Side-chain changes in a minibinder against a YbjN domain-containing protein

The target is a YbjN domain-containing protein from Oscillatoriales.

Target sequence: MDLKFYSHSIFATLATTILSLIVVPEMSLATPVKTPLLQRESSQVNFRGQTPSATEAGAEYIVYMQDKNDQVRGLVYIQNSDIGACFQGNYQSATRQIENLTYAYPVMGDEEVKGWEMNVSNQSLDVEDYSHTFTANQISEGAQDWFNHCVELFN

Starting minibinder sequence: MIFSLEEIDALGLDELIEYGREAARAARERIEESGEEEDPEDFEELRLRLFFIVMRLRQLKRSGNLSAREEEIVEALLEEALDVLREFIR

In silico complex, binder last:
């Protein structure tokens, strides 16, 4: 039995990122002004999924921004749900994997979300698990907001 | 028993399969018991952990070290876990 669950309702609302400012620590209040990704010469947004449709409910997707040093920041998620996590890492073109991963997701408190948990993972993300490629303008509105938050969280 | 992401990353194949089956069963039972209203704490953490289990199972499949039987078991568990996660679609 899960004894540590708490305050998910605030998290569910934050899936749209409208309330992300409430659960994100002091860093989130500063991140909007710290997102100078357009100042880098060749940052690219990659959007991939496991199904042919870019917005299939219940399907899994990955969205990440890759800079010229192959550092990535992004979101892995299930469409039309609160299921997902922000991540950062390094893209390895030879293996097509994102390594040195840190995931971020809301921290459950006693009665409220207290912030975000960040956990280093020794496993990689294989972008080929998401074999269908889409253009960034196909990202749903909710996922776009979530992705923007993830990019700012790791800026 | 609830494992953190770090603990899920550390599980071996047999442990991950056992944990994944229990997590999927627990989530399905909570969905059936809930019916109308969701218990926010239990459902949110349970579905996030199930999602990380799915990602971990895929990584193990990619490793190429699974026997044919192990691959069959992992594929069945992936299908079950993803079916459970789809119950949370809005």
């Amino acid at each position: 039995m899960d004894l540590k669950f708490y305050s998910h309702s605030i998290f569910a609302t934050l899936a749209t990122t409208i309330l992300s400012l409430i659960v994100v620590p002091e860093m989130s209040l500063a991140t909007p002004v710290k997102t100078p990704l357009l100042q880098r010469e060749s940052s690219q947004v990659n959007f991939r999924g496991q199904t042919p449709s870019a917005t299939e409910a219940g399907a899994e997707y990955i969205v990440y921004m890759q800079d010229k040093n192959d550092q990535v920041r992004g979101l892995v998620y299930i469409q039309n749900s609160d299921i997902g996590a922000c991540f950062q890492g390094n893209y390895q073109s030879a293996t097509r994997q994102i390594e040195n991963l840190t995931y971020a997701y809301p921290v459950m408190g006693d009665e409220e979300v207290k912030g975000w948990e960040m956990n280093v993972s020794n496993q990689s993300l294989d972008v080929e698990d998401y074999s269908h490629t889409f253009t960034a303008n196909q990202i749903s509105e909710g996922a776009q907001d979530w992705f923007n938050h993830c990019v700012e969280l790791f800026n | 028993m609830i494992f953190s992401l770090e603990e899920i990353d550390a599980l071996g194949l047999d442990e991950l399969i056992e944990y994944g089956r229990e997590a999927a069963r627990a989530a399905r039972e909570r969905i059936e018991e809930s019916g109308e209203e969701e218990d926010p704490e239990d459902f949110e953490e349970l579905r996030l952990r199930l999602f990380f289990i799915v990602m971990r199972l895929r990584q193990l499949k990619r490793s190429g070290n699974l026997s044919a039987r192990e691959e069959e078991i992992v594929e069945a568990l992936l299908e079950e876990a993803l079916d459970v996660l789809r119950e949370f679609i809005r």

All structures and outcomes here reflect how a prediction model sees the interface, and none is a laboratory measurement.

The first mutant has tyrosine in place of Glu44, a residue of binder helix 3 that touches target Phe11 and lies near the like charge of target Asp82. Predicted binding is far stronger, and this mutant becomes the baseline. The pose shifts, with Tyr44 resting against target Asp82, Ile83, Pro106 and Met108, while binder Asp9, Arg86 and Arg90 gain contacts. Relief of charge repulsion and new aromatic packing probably both contribute.

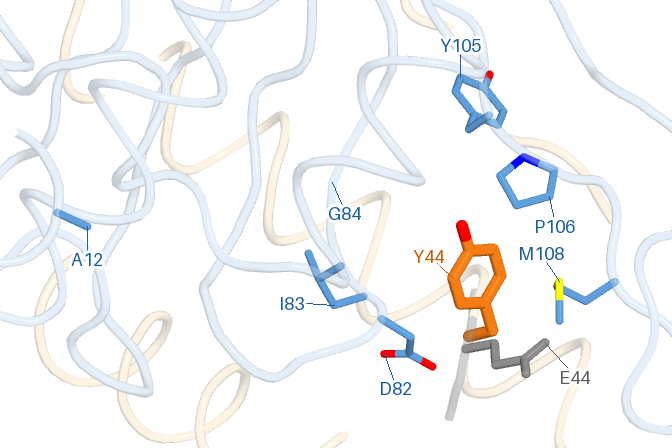
Tyrosine in place of Glu44 near target Asp82, Ile83, Pro106 and Met108, with the old side chain gray, the new one orange and target residues blue. Throughout, dashed lines are the polar contacts of just the one model drawn; the discussion ignores those that don't recur across predictions.

Tyrosine next stands in place of Ile2, a binder loop residue that touches target Tyr105. The mutant ranks about level with the baseline and is not kept. Tyr2 finds no steady partner, which suggests that the isoleucine contact is dispensable.

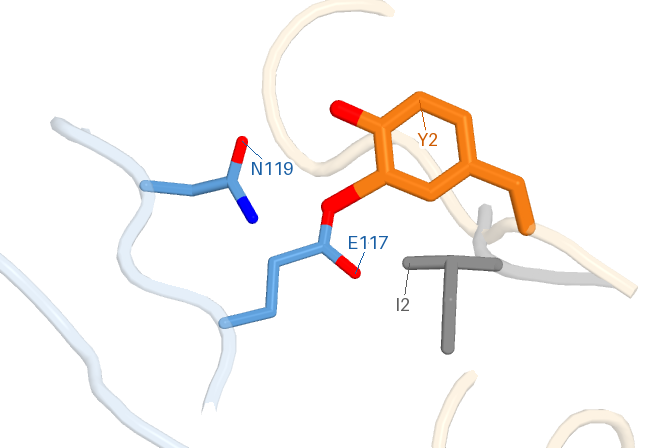
Tyrosine in place of Ile2, with the old binder overlaid on the new pose and target Glu117 and Asn119 shown.

Another mutant has alanine in place of Glu41, which meets target Met108 from helix 3. Predicted binding is essentially unchanged, so the baseline stands. Alanine still reaches Met108, and the contact apparently needs neither the length nor the charge of glutamate.

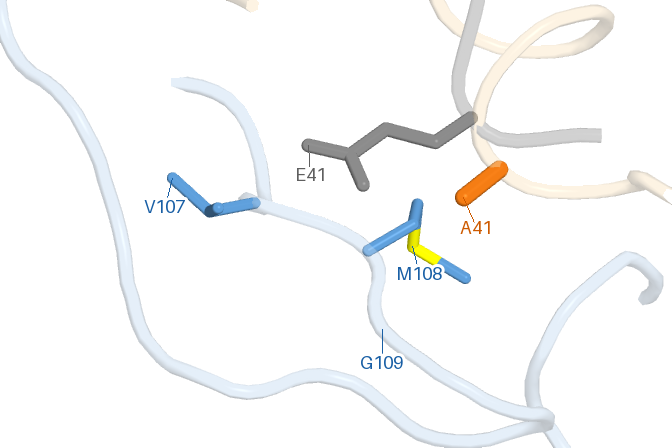
Alanine in place of Glu41, beside target Val107, Met108 and Gly109.

Leucine in place of Phe51 alters a helix 3 residue that lies against target Val76, Ile78, Ile83 and Gly84. This mutant underperforms in silico and is set aside. In a shifted pose, leucine touches only target Glu60 and Ile83, and binder Asp9, Leu85 and Arg86 lose contacts. The smaller side chain probably fills this largely hydrophobic patch less completely.

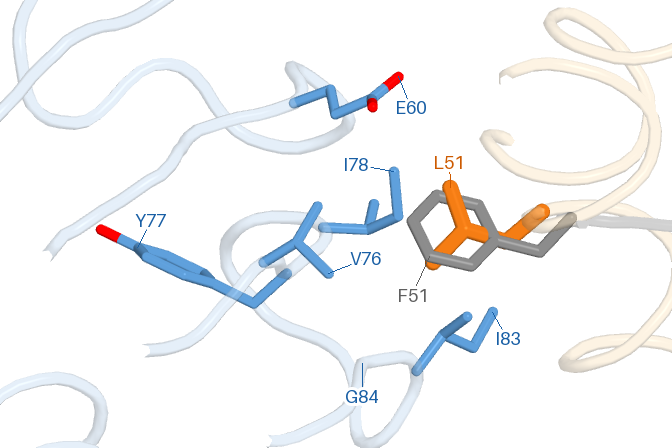
Leucine in place of Phe51, among target Glu60, Val76, Ile78, Ile83 and Gly84.

With methionine in place of Glu41, the binder's neighbor of target Met108 changes again. The result is comparable by the score, and glutamate stays. Methionine makes the same contact, so the position seems indifferent among an acidic, a small and a long nonpolar side chain.

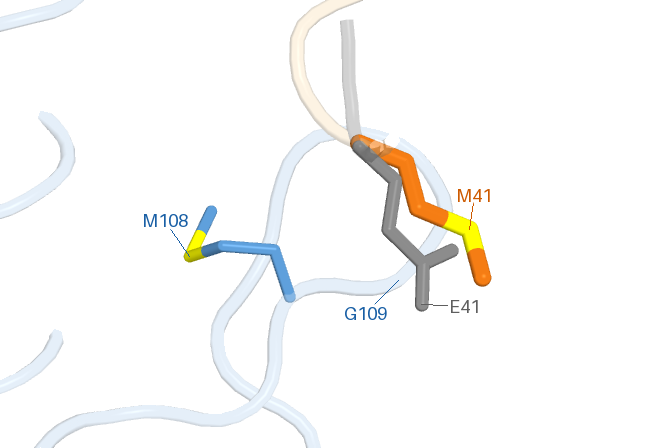
Methionine in place of Glu41 near target Met108 and Gly109, with the old binder overlaid on the new pose.

The next change puts arginine in place of Leu48, which leans on target Tyr105 from helix 3. The mutant ranks far lower and is dropped. Arginine still touches Tyr105 and adds a hydrogen bond to the backbone of target Pro106, but the pose moves. Although binder Ile89 gains packing, Tyr44 leaves target Ile83, and binder Arg90 loses a backbone-to-backbone hydrogen bond with target Asn80. A long, charged side chain is probably hard to accommodate at this nonpolar site.

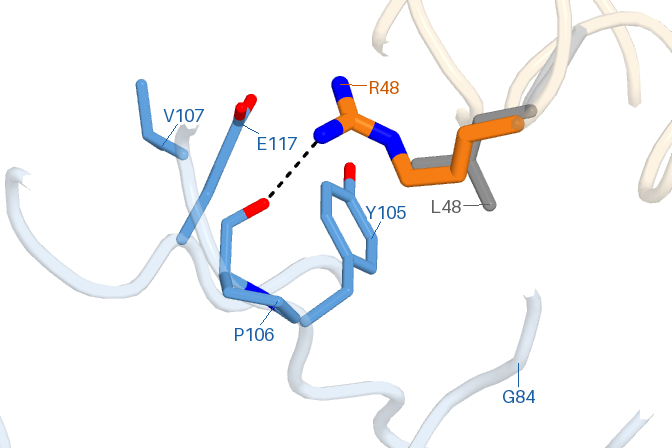
Arginine in place of Leu48, beside target Tyr105, Pro106 and Val107.

Tyrosine in place of Arg58 changes a helix 3 residue that hydrogen-bonds to target Gln50 and forms a salt bridge with target Glu60. Predicted binding is weaker, and arginine is retained. Tyrosine keeps a hydrogen bond to Gln50 and lies against it, but the salt bridge disappears and the pose shifts. The lost charge pair or the bulk of a rigid ring could be responsible, and this mutant cannot separate them.

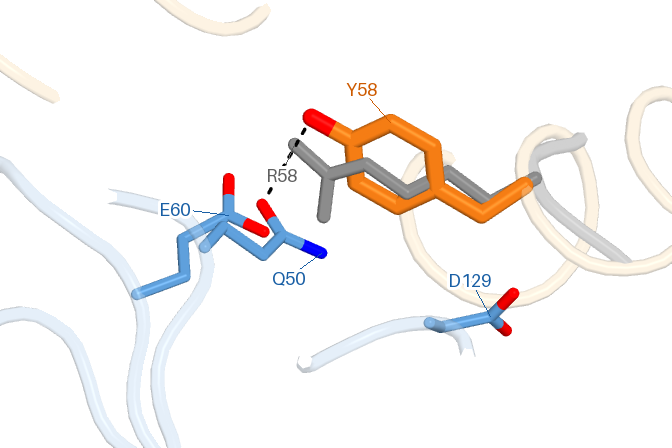
Tyrosine in place of Arg58 near target Gln50, Glu60 and Asp129, with the old binder overlaid on the new pose.

In binder helix 4, histidine goes in place of Leu85, which contacts target Ile78. The mutant is superior by the score and becomes the baseline, now carrying Tyr44 and His85. Histidine touches the same Ile78, but the binder resettles. Tyr44 gains a hydrogen bond to the backbone of target Pro106, Phe51 reaches target Glu60, and Arg86 forms a salt bridge with target Glu56. Meanwhile binder Glu41 leaves target Met108, and binder Arg86 and Ile89 lose contacts with target Gly58. The benefit may come from this repositioning, since the local contact does not explain it.

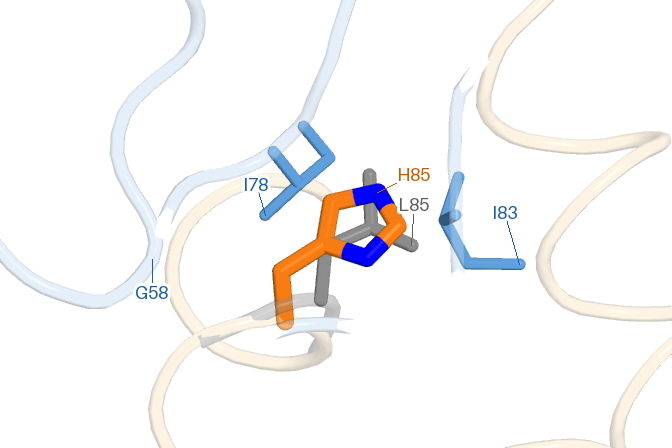
Histidine in place of Leu85 near target Gly58, Ile78 and Ile83, with the old binder overlaid on the new pose.

Leucine is then tried in place of Phe52, whose ring extends from helix 3 to target Tyr103 and Tyr105. This mutant is expected to be a weaker binder and is not adopted. Leucine retains only Tyr105, binder Phe3 loses its contact with that tyrosine, and the contacts of binder Asp9 rearrange. An aromatic ring seems better suited to spanning both tyrosines.

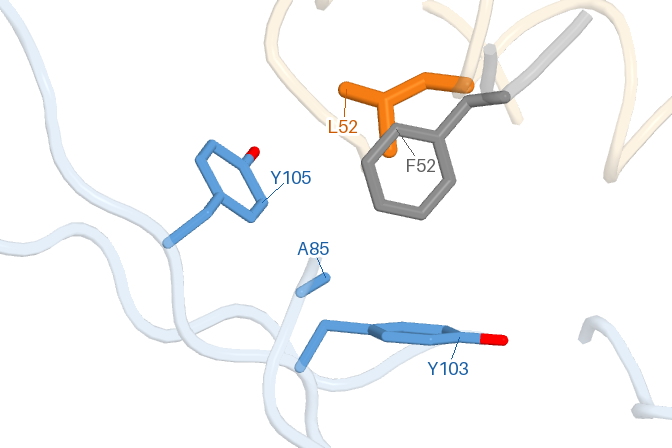
Leucine in place of Phe52, beside target Ala85, Tyr103 and Tyr105.

Valine in place of Arg86 changes the helix 4 residue that pairs with target Glu56. The ranking hardly moves, and the baseline holds. Valine only grazes target Ala57 and Gly58, and binder Arg62 loses its packing against target Asp129. The salt bridge to Glu56 therefore appears to add little, as is common for charge pairs exposed to water.

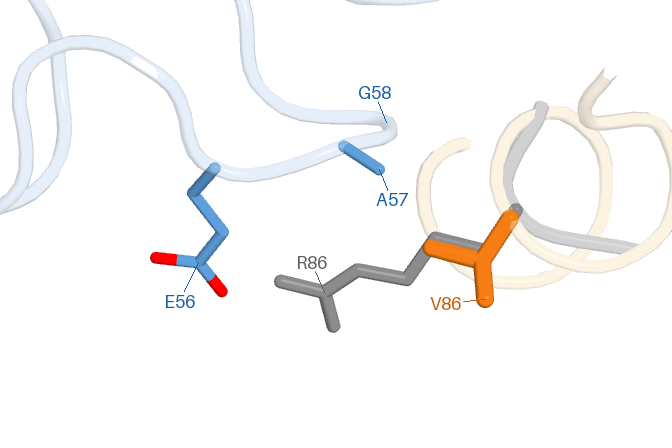
Valine in place of Arg86, near target Glu56, Ala57 and Gly58.

Lysine in place of Arg86 offers target Glu56 a different positively charged partner. Predicted binding stays about the same, and arginine remains. Lysine preserves the salt bridge and also touches target Gly58. Together with valine, it suggests a tolerant position.

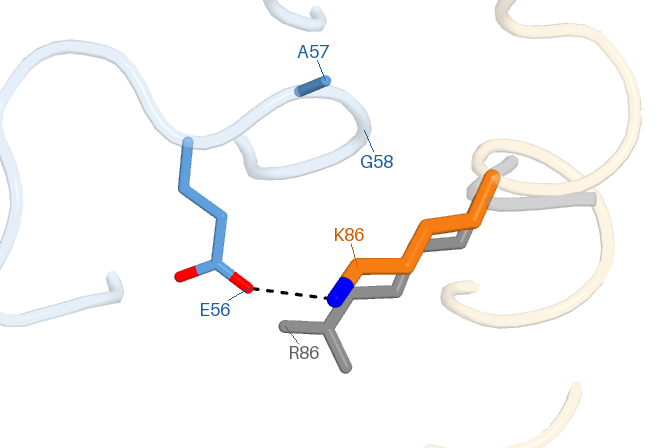
Lysine in place of Arg86, near target Glu56, Ala57 and Gly58.

Leucine in place of Phe51 returns on the His85 baseline, where the ring contacts target Glu60, Val76, Tyr77, Ile78, Ile83 and Gly84. The mutant performs on a par with the baseline in silico and is not carried forward. Leucine holds Glu60, Ile78 and Ile83, binder His85 gains target Gly58, and binder Phe52 loses target Tyr105. Keeping Ile78, which the earlier leucine mutant misses, may explain the milder result. The cost of a change evidently can depend on the rest of the design.

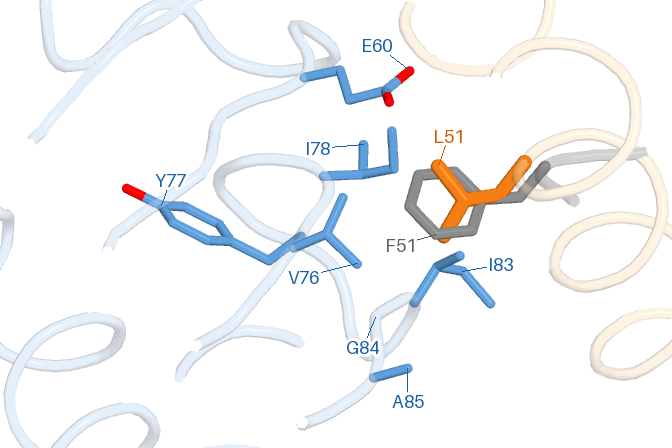
Leucine in place of Phe51, among target Glu60, Val76, Tyr77, Ile78 and Ile83.

Alanine in place of Phe52 revisits the binder residue that spans target Tyr103 and Tyr105. This mutant is far inferior by the score, so phenylalanine stays. Alanine scarcely reaches Tyr105. Binder Leu5 and Met55 pick up that tyrosine, but Leu5 gives up Tyr103 and binder Phe3 loses Tyr105. The decline from phenylalanine through leucine to alanine suggests that this site rewards a broad nonpolar surface that neighbors cannot replace.

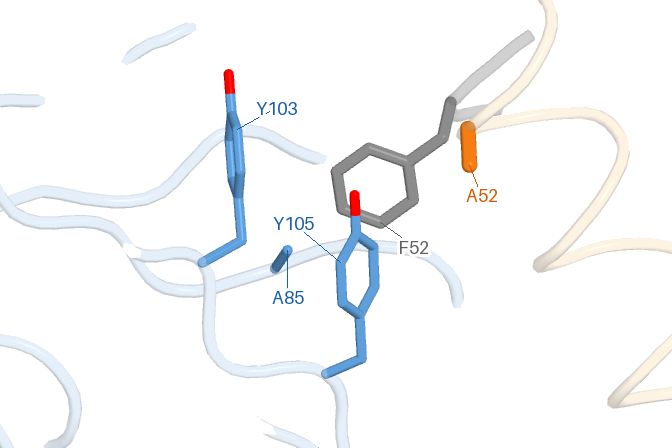
Alanine in place of Phe52, beside target Ala85, Tyr103 and Tyr105.

Asparagine goes in place of binder Arg58, which on this baseline hydrogen-bonds to target Gln50, pairs with target Glu60 and touches target Asp129. The two designs rank about equally, and the baseline is unchanged. Asparagine keeps only the Asp129 contact. The salt bridge thus seems dispensable, and the earlier tyrosine result more likely reflects ring bulk or the shifted pose, although the baselines differ.

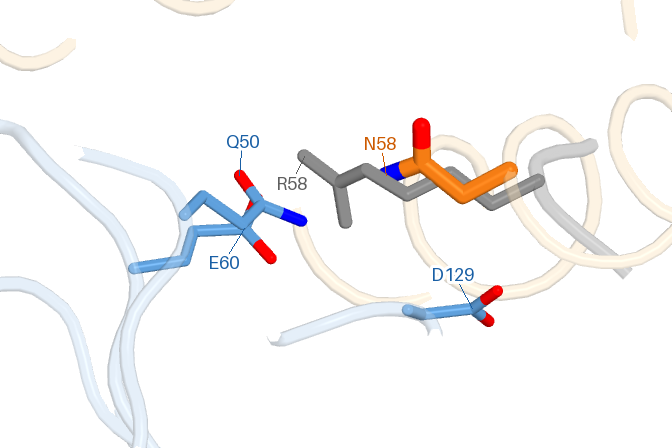
Asparagine in place of Arg58, near target Gln50, Glu60 and Asp129.

Tryptophan in place of Glu38 alters a binder loop residue with no stable target contact. Predicted binding is similar, and the change is not kept. Binder Glu41 regains target Met108, but the tryptophan itself finds no lasting partner, probably because it sits too far from the target.

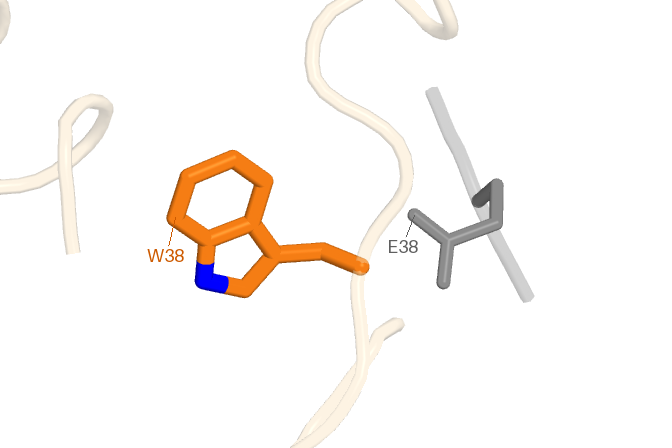
Tryptophan in place of Glu38, with the old binder overlaid on the new pose and no target residue near enough to draw.

Tryptophan is also tried in place of Phe3, a binder loop residue resting on target Tyr105. The mutant is about even by the score, and phenylalanine remains. Tryptophan keeps the contact and binder Met1 joins it, so extra surface here appears to bring no advantage.

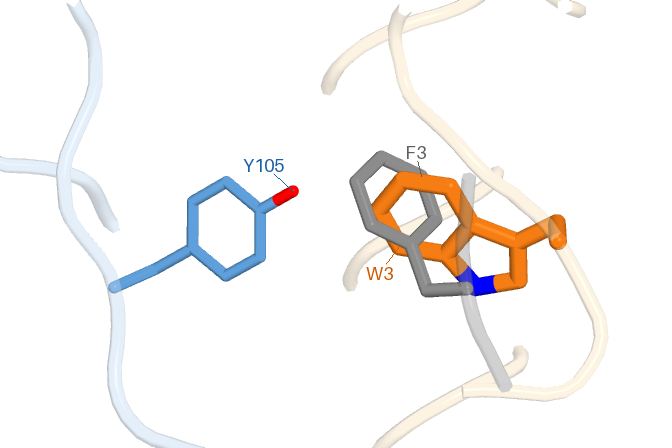
Tryptophan in place of Phe3, beside target Tyr105.

Leucine in place of Asp9 changes a helix 1 residue that hydrogen-bonds to target Ser121, to the backbone of target Asn122 and, through its own backbone, to target Gln123. The mutant ranks lower and is discarded. Leucine merely lies against Ser121, while binder Leu5 gains a contact with target Tyr105. Nonpolar packing probably cannot make up for the hydrogen bonds lost along this polar loop.

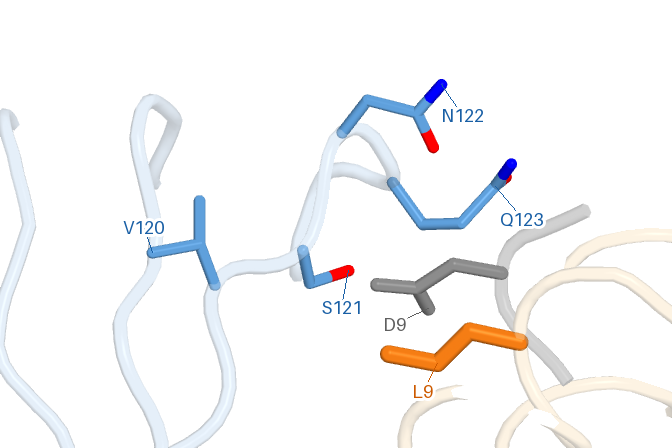
Leucine in place of Asp9, beside target Val120, Ser121, Asn122 and Gln123.

The best design overall has tyrosine in place of Glu44 and histidine in place of Leu85. It ranks far higher than the starting design, and its interface is predicted with confidence.

Final minibinder sequence: MIFSLEEIDALGLDELIEYGREAARAARERIEESGEEEDPEDFYELRLRLFFIVMRLRQLKRSGNLSAREEEIVEALLEEALDVHREFIR

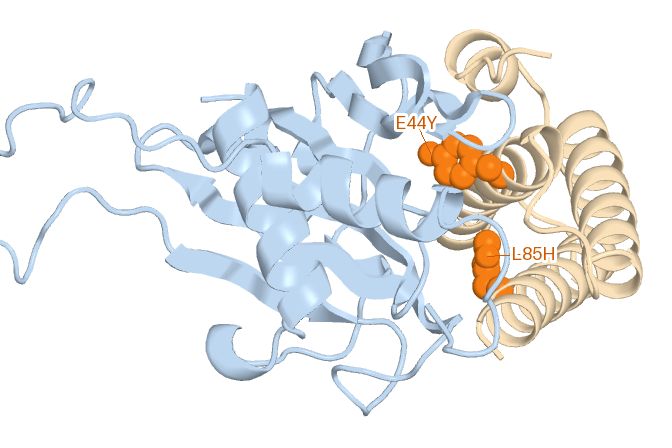
The whole final complex, with the target pale blue, the binder pale orange and the changed side chains, Tyr44 and His85, as orange spheres.

The predictions favor a binder whose helix 3 lays aromatic and nonpolar side chains across target Val76, Ile78, Ile83, Tyr103 and Tyr105. They prefer tyrosine to an acid at binder position 44, beside target Asp82, along with leucine at 48 and a large ring at 52. Phenylalanine is the safer choice at 51, although leucine is tolerated alongside His85. Around this core they favor a hydrogen-bonding aspartate at 9 and histidine at 85, which may act through the pose. Binder Arg47 forms a modelled salt bridge with target Asp82, as does binder Arg62 with target Asp126 and Asp129, but no mutant tests either position.

Binder positions 2, 3, 38, 41 and 86 accept the changes tried without predicted gain, and 58 accepts asparagine. The predictions argue against arginine at 48, a smaller side chain at 52, tyrosine at 58, leucine at 9 and a negative charge at 44.